Interviewer: The target is orotate phosphoribosyltransferase from Bacteroidota: MKIAPKAELINTSDEILFNLLSDLNNLKDFLPAEKIENWSATSDSCSFKIKGLAEVGLKKVATTPNSLIYLDSFKAPFKFTLNFYLEKIEDNKTNTSFVFEANINPFMKMMLEKPLNQFFNEIIVNLKARY

The starting design is a 93-residue minibinder: SEEEEEEEREEIKRELRRAIRRAEELLEESADDPEDQEILEDLLAGMREYLEDLDKGPAAAEASLERAADTLEKYDPEKVFRLMLRVFYNVDQ

How does it sit?

Designer: Nothing here is measured; structures and outcomes alike are computed. All four binder helices meet target F107, in a nonpolar stretch that includes P106, M108, M110, M111 and L112. Helix 4 also reaches target L53, P77 and F78.

Interviewer: Binder F81 touches target L53, M108 and L112, and binder L85 touches target P77. Does F81Y with L85D, both in helix 4, hold the target more firmly?

Designer: No, far less firmly in the prediction. No reliable pose emerges. Aspartate's charge in a nonpolar patch is my suspect, though this pair cannot separate the causes.

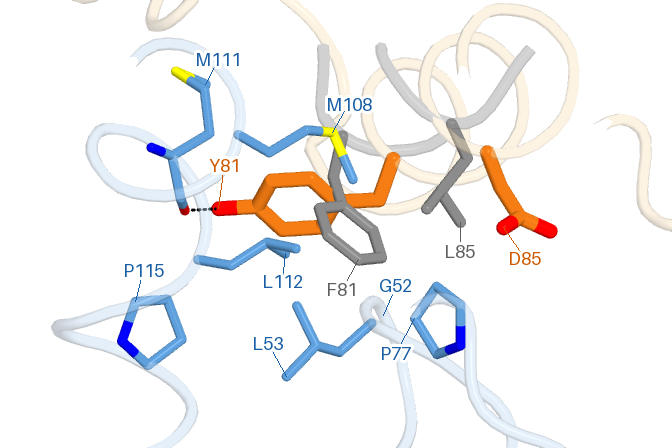
F81Y and L85D near target L53, P77 and M108, with old side chains gray, new ones orange and target residues blue. Each close-up shows one of several predicted models, with close polar atoms joined by dashes; a bond that most other predictions lack is treated as absent in the text.

Interviewer: Binder Y50 in helix 2 and L65 in helix 3 meet target P106 and F107, with L65 also reaching M110. Does Y50W with L65E enhance binding?

Designer: No, it sharply reduces predicted binding. The binder's placement becomes uncertain, perhaps through added bulk, buried charge or both.

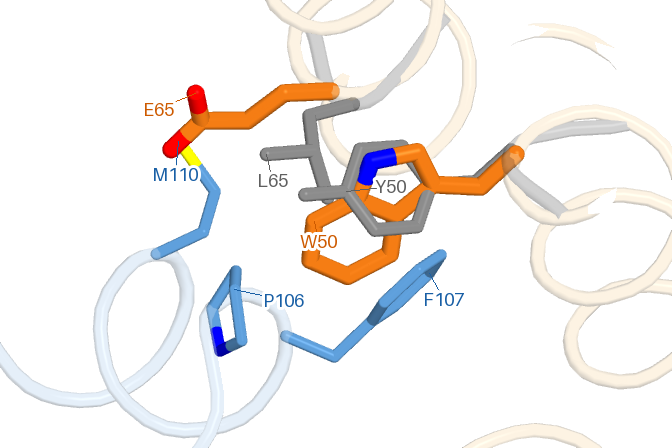
Y50W and L65E laid onto the earlier pose, near target P106, F107 and M110.

Interviewer: Binder M47 in helix 2 contacts target F107; binder Y89 in helix 4 contacts target F78 and M108. Is M47L with Y89F a gain, a loss or neutral?

Designer: Neutral, as modelled. Both keep their partners, and binder L85 adds target F78. Similar nonpolar side chains seem sufficient.

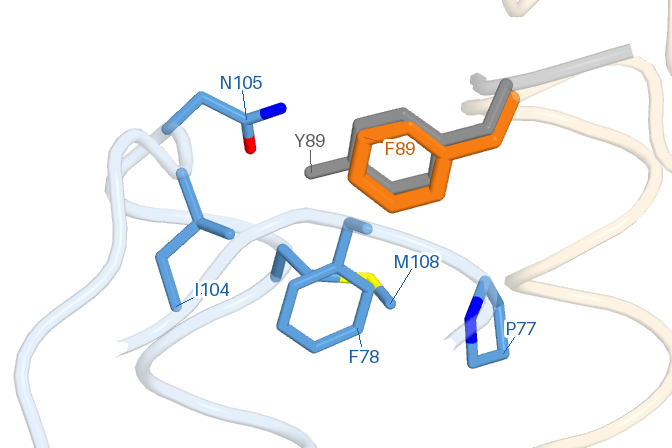
Y89F near target F78 and M108.

Interviewer: In helix 4, F88 lies against target N105, F107 and M108, and V91 against target P77. What happens with F88D and V91I?

Designer: Predicted binding deteriorates. D88 keeps only M108, and I91 just grazes P77. Aspartate probably covers this greasy surface poorly, though either substitution could contribute.

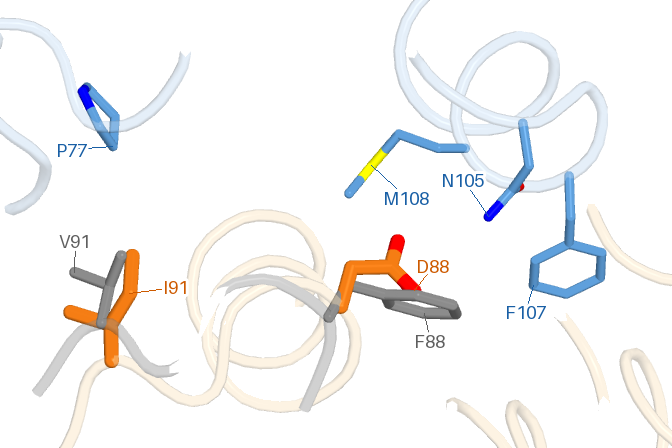
F88D and V91I near target P77, F107 and M108.

Interviewer: Does replacing that same ring through F88L bind the target more tightly?

Designer: No, just as tightly, by prediction. Leucine keeps target N105 and M108 but loses F107, suggesting this position needs no aromatic ring.

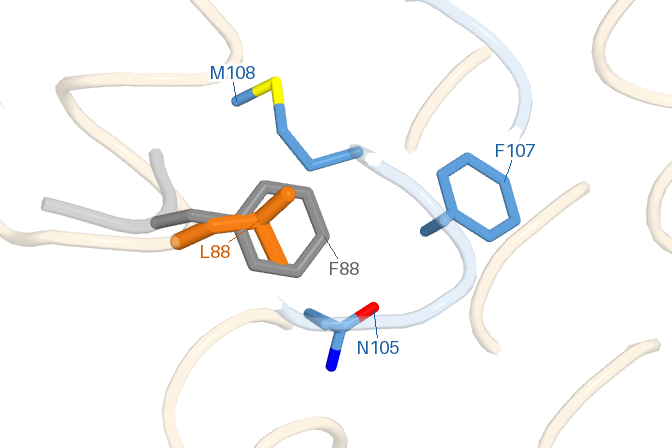
F88L near target N105, F107 and M108.

Interviewer: Binder E66 in helix 3 brushes target M110. Does E66D give a firmer hold?

Designer: No, the computed hold is just as firm. The shorter aspartate has no lasting target contact, so that touch probably matters little.

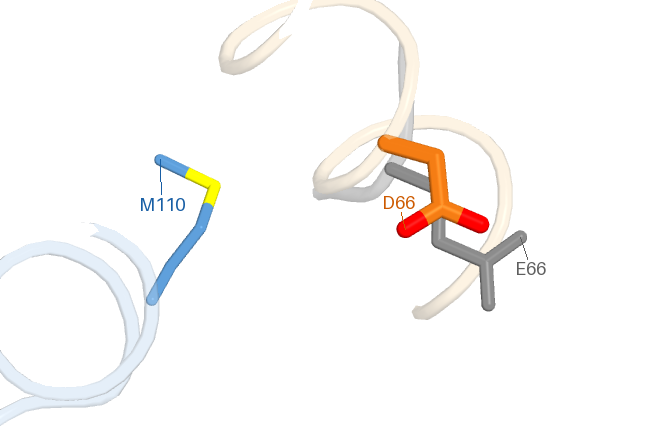
E66D near target M110.

Interviewer: Back to binder F81, against target L53, M108 and L112. Does F81Y alone enhance binding?

Designer: No, predicted binding is unaltered. Tyrosine adds target A54 and M111, while binder A68 loses target F107. This tolerance implicates L85D in the earlier pair.

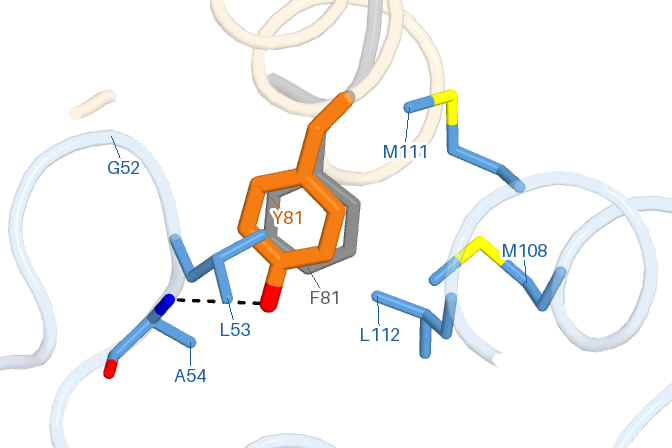
F81Y near target L53, A54, M111 and L112.

Interviewer: How would you label Y89F alone, where the tyrosine meets target F78 and M108?

Designer: Neutral in the prediction. Both contacts persist, so the hydroxyl seems dispensable. Binder E78 trades target G52 for a salt bridge with K35, binder P77 gains target P115, and binder F88 loses target N105.

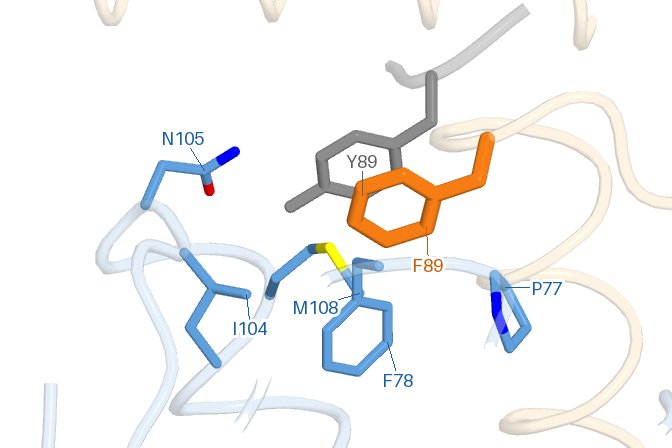
Y89F near target P77, F78 and M108.

Interviewer: Binder L65 rests on target P106, F107 and M110. What happens with L65H?

Designer: Binding is expected to deteriorate. Histidine keeps those partners and even hydrogen-bonds to the backbone of P106 and F107. Those bonds may not repay the cost of taking a polar ring out of water.

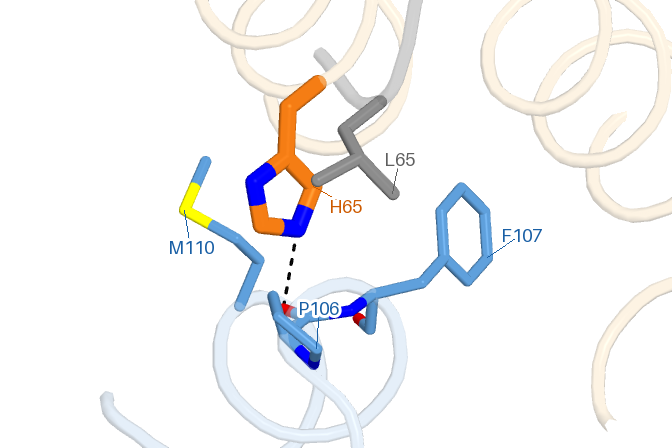
L65H near target P106, F107 and M110.

Interviewer: Binder E11 in helix 1 and D92 in helix 4 lack stable target contacts. Does E11K with D92L bind more tightly than the start, still the best design so far?

Designer: Yes, more tightly as modelled, and both carry forward. K11 brushes target N103, while L92 settles on target F78 and M108, which binder Y89 relinquishes. Leucine plausibly suits that patch better than aspartate, but neither substitution is isolated.

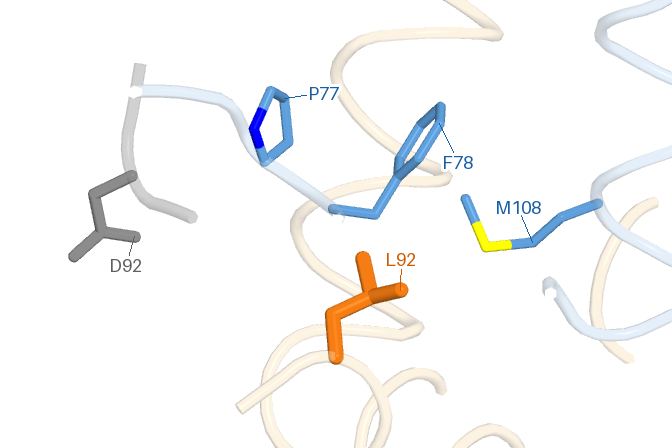
D92L near target F78 and M108, with the old binder laid onto the new pose.

Interviewer: Binder E15 in helix 1 now hydrogen-bonds to target N105, and binder M47 still meets target F107. Does E15Q with M47L hold more firmly?

Designer: No, just as firmly, by prediction. Both interactions survive, suggesting the hydrogen bond needs no charge.

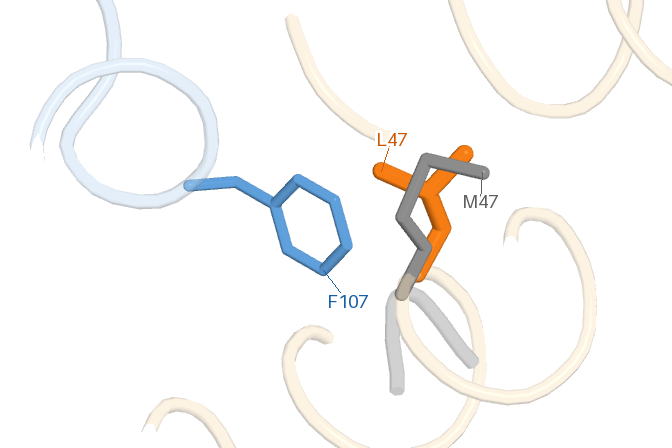
M47L near target F107.

Interviewer: Binder E73 in helix 3 forms a salt bridge with target K114, and binder F81 contacts target L53 and L112. Does E73D with F81L enhance binding?

Designer: No, computed binding is unaltered. D73 only skims K114, while L81 adds target P115. Binder K11 and I12 engage target N103 and N105 respectively, but binder Y50 loses target P106 and binder F88 loses N105. These shifts may cancel.

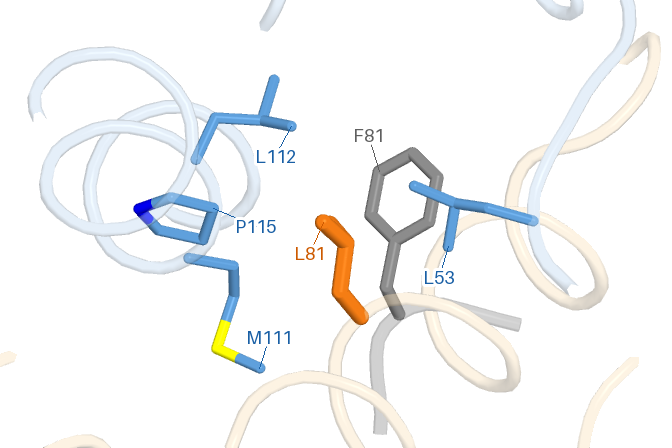
F81L near target L53, L112 and P115.

Interviewer: Binder E78 in helix 4 lightly touches target K51, G52 and L53. Is E78I a gain, a loss or neutral?

Designer: A predicted gain, and it is kept. Isoleucine only grazes K51 and L53, but binder F81 gains target L116 and binder L85 gains target L53. The benefit may come indirectly, from better seating of helix 4.

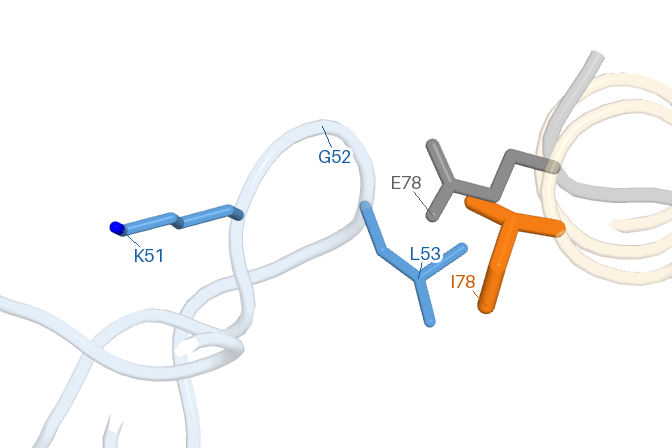
E78I near target K51, G52 and L53.

Interviewer: Binder F81 now meets target L53, L112, P115 and L116; binder F88 meets target N105, F107 and M108. What happens with F81I and F88M?

Designer: Predicted binding improves, and both are kept. I81 loses L116, and M88 retains only M108. Binder I78 settles onto target G52 and L53, and binder V80 onto target M111, while binder L16 and M84 leave target F107 and binder L85 leaves L53. Slimmer side chains may fit better, but the contacts alone don't explain the gain.

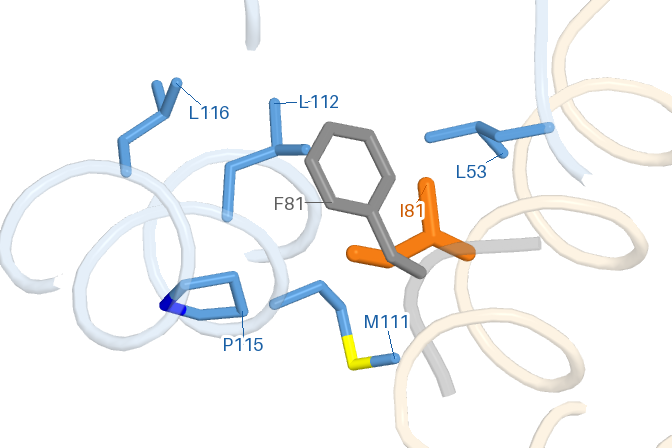
F81I near target L53, L112, P115 and L116.

Interviewer: Binder E15 bonds to target N105, while binder A45 in helix 2 has no regular partner. Does E15Q with A45I hold more firmly than the best design so far?

Designer: No, less firmly in the prediction. Q15 keeps the bond and I45 stays off the target, so contacts offer no explanation. The earlier tolerance of E15Q casts suspicion on A45I.

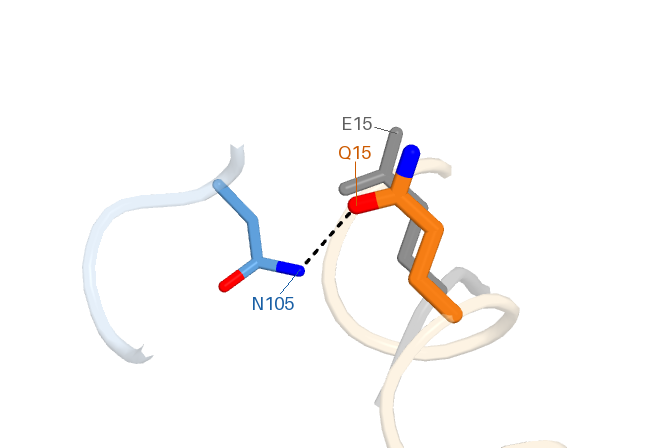
E15Q near target N105.

Interviewer: With binder E15 on target N105 and binder V80 on target M111, does E15F with V80I enhance binding?

Designer: No, it greatly reduces modelled binding. F15 lies against target N105 and M108 without the hydrogen bond, and I80 scarcely reaches M111. Binder A68, I78 and M84 lose target F107, G52 and M108 respectively. The missing bond or added bulk could be responsible.

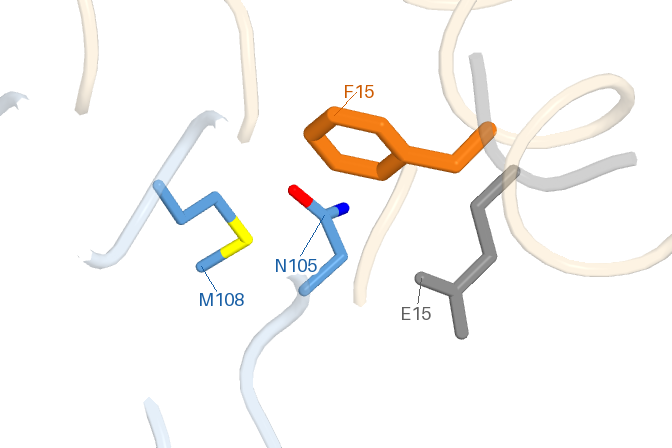
E15F near target N105 and M108.

Interviewer: Binder L43 in helix 2 contacts target F107 and M111; binder M84 in helix 4 contacts target M108, M111 and L112. How would you label L43G with M84W?

Designer: A large predicted loss. No dependable pose remains. Glycine may leave a cavity and weaken its helix, while tryptophan may crowd the interface.

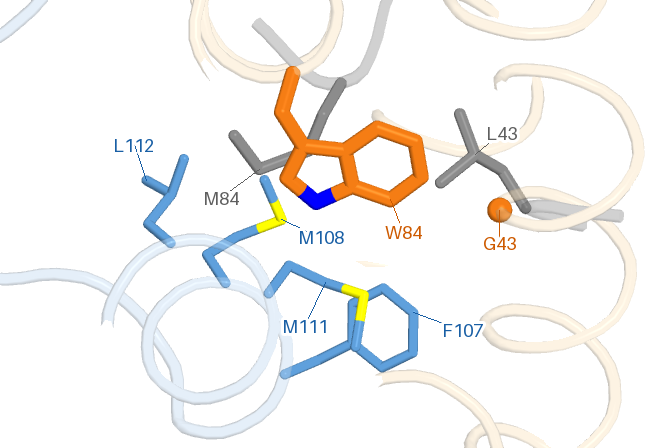
L43G and M84W near target F107, M108, M111 and L112.

Interviewer: Binder K11 hydrogen-bonds to target N103, and the binder's own P77, in helix 4, brushes target P115. What happens with K11N and P77I?

Designer: Computed binding deteriorates. N11 loses its partner, and I77 merely skims target M111 and P115. Helix 4's packing shifts, and binder E73 loses its salt bridge to target K114. Asparagine may be too short, or replacing proline may reposition the helix.

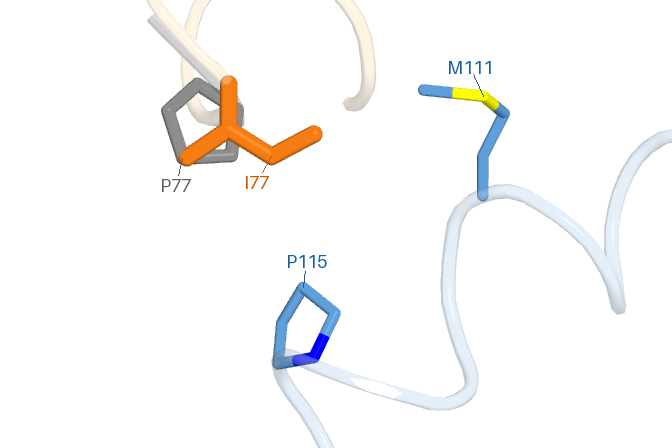
Binder P77I near target M111 and P115.

Interviewer: Which design is best overall?

Designer: The one carrying E11K, E78I, F81I, F88M and D92L, predicted to bind far better than the start: SEEEEEEEREKIKRELRRAIRRAEELLEESADDPEDQEILEDLLAGMREYLEDLDKGPAAAEASLERAADTLEKYDPIKVIRLMLRVMYNVLQ

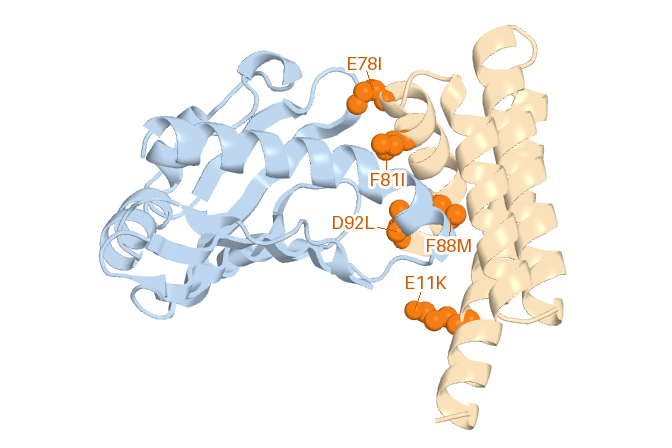
The final complex, with the target pale blue, the binder pale orange and side chains differing from the start as orange spheres.

Interviewer: What does this target want from a binder?

Designer: The predictions favor nonpolar cover for the target helix around F107, supplied by binder L43, M47, Y50, L65, A68, A69, L72, V80, M84 and M88. They favor extending it with binder I78 and I81 at target L53, and binder L85 and L92 at target F78. Binder positions 81 and 88 need no rings. At the rim, they favor long polar side chains: binder K11, E15 and E73 reach target N103, N105 and K114 respectively.

They disfavor histidine at binder position 65 and probably acids at 65, 85 and 88. Glycine at 43, bulky rings at 15 or 84, and shortening K11 also look risky, though those warnings rest on paired substitutions.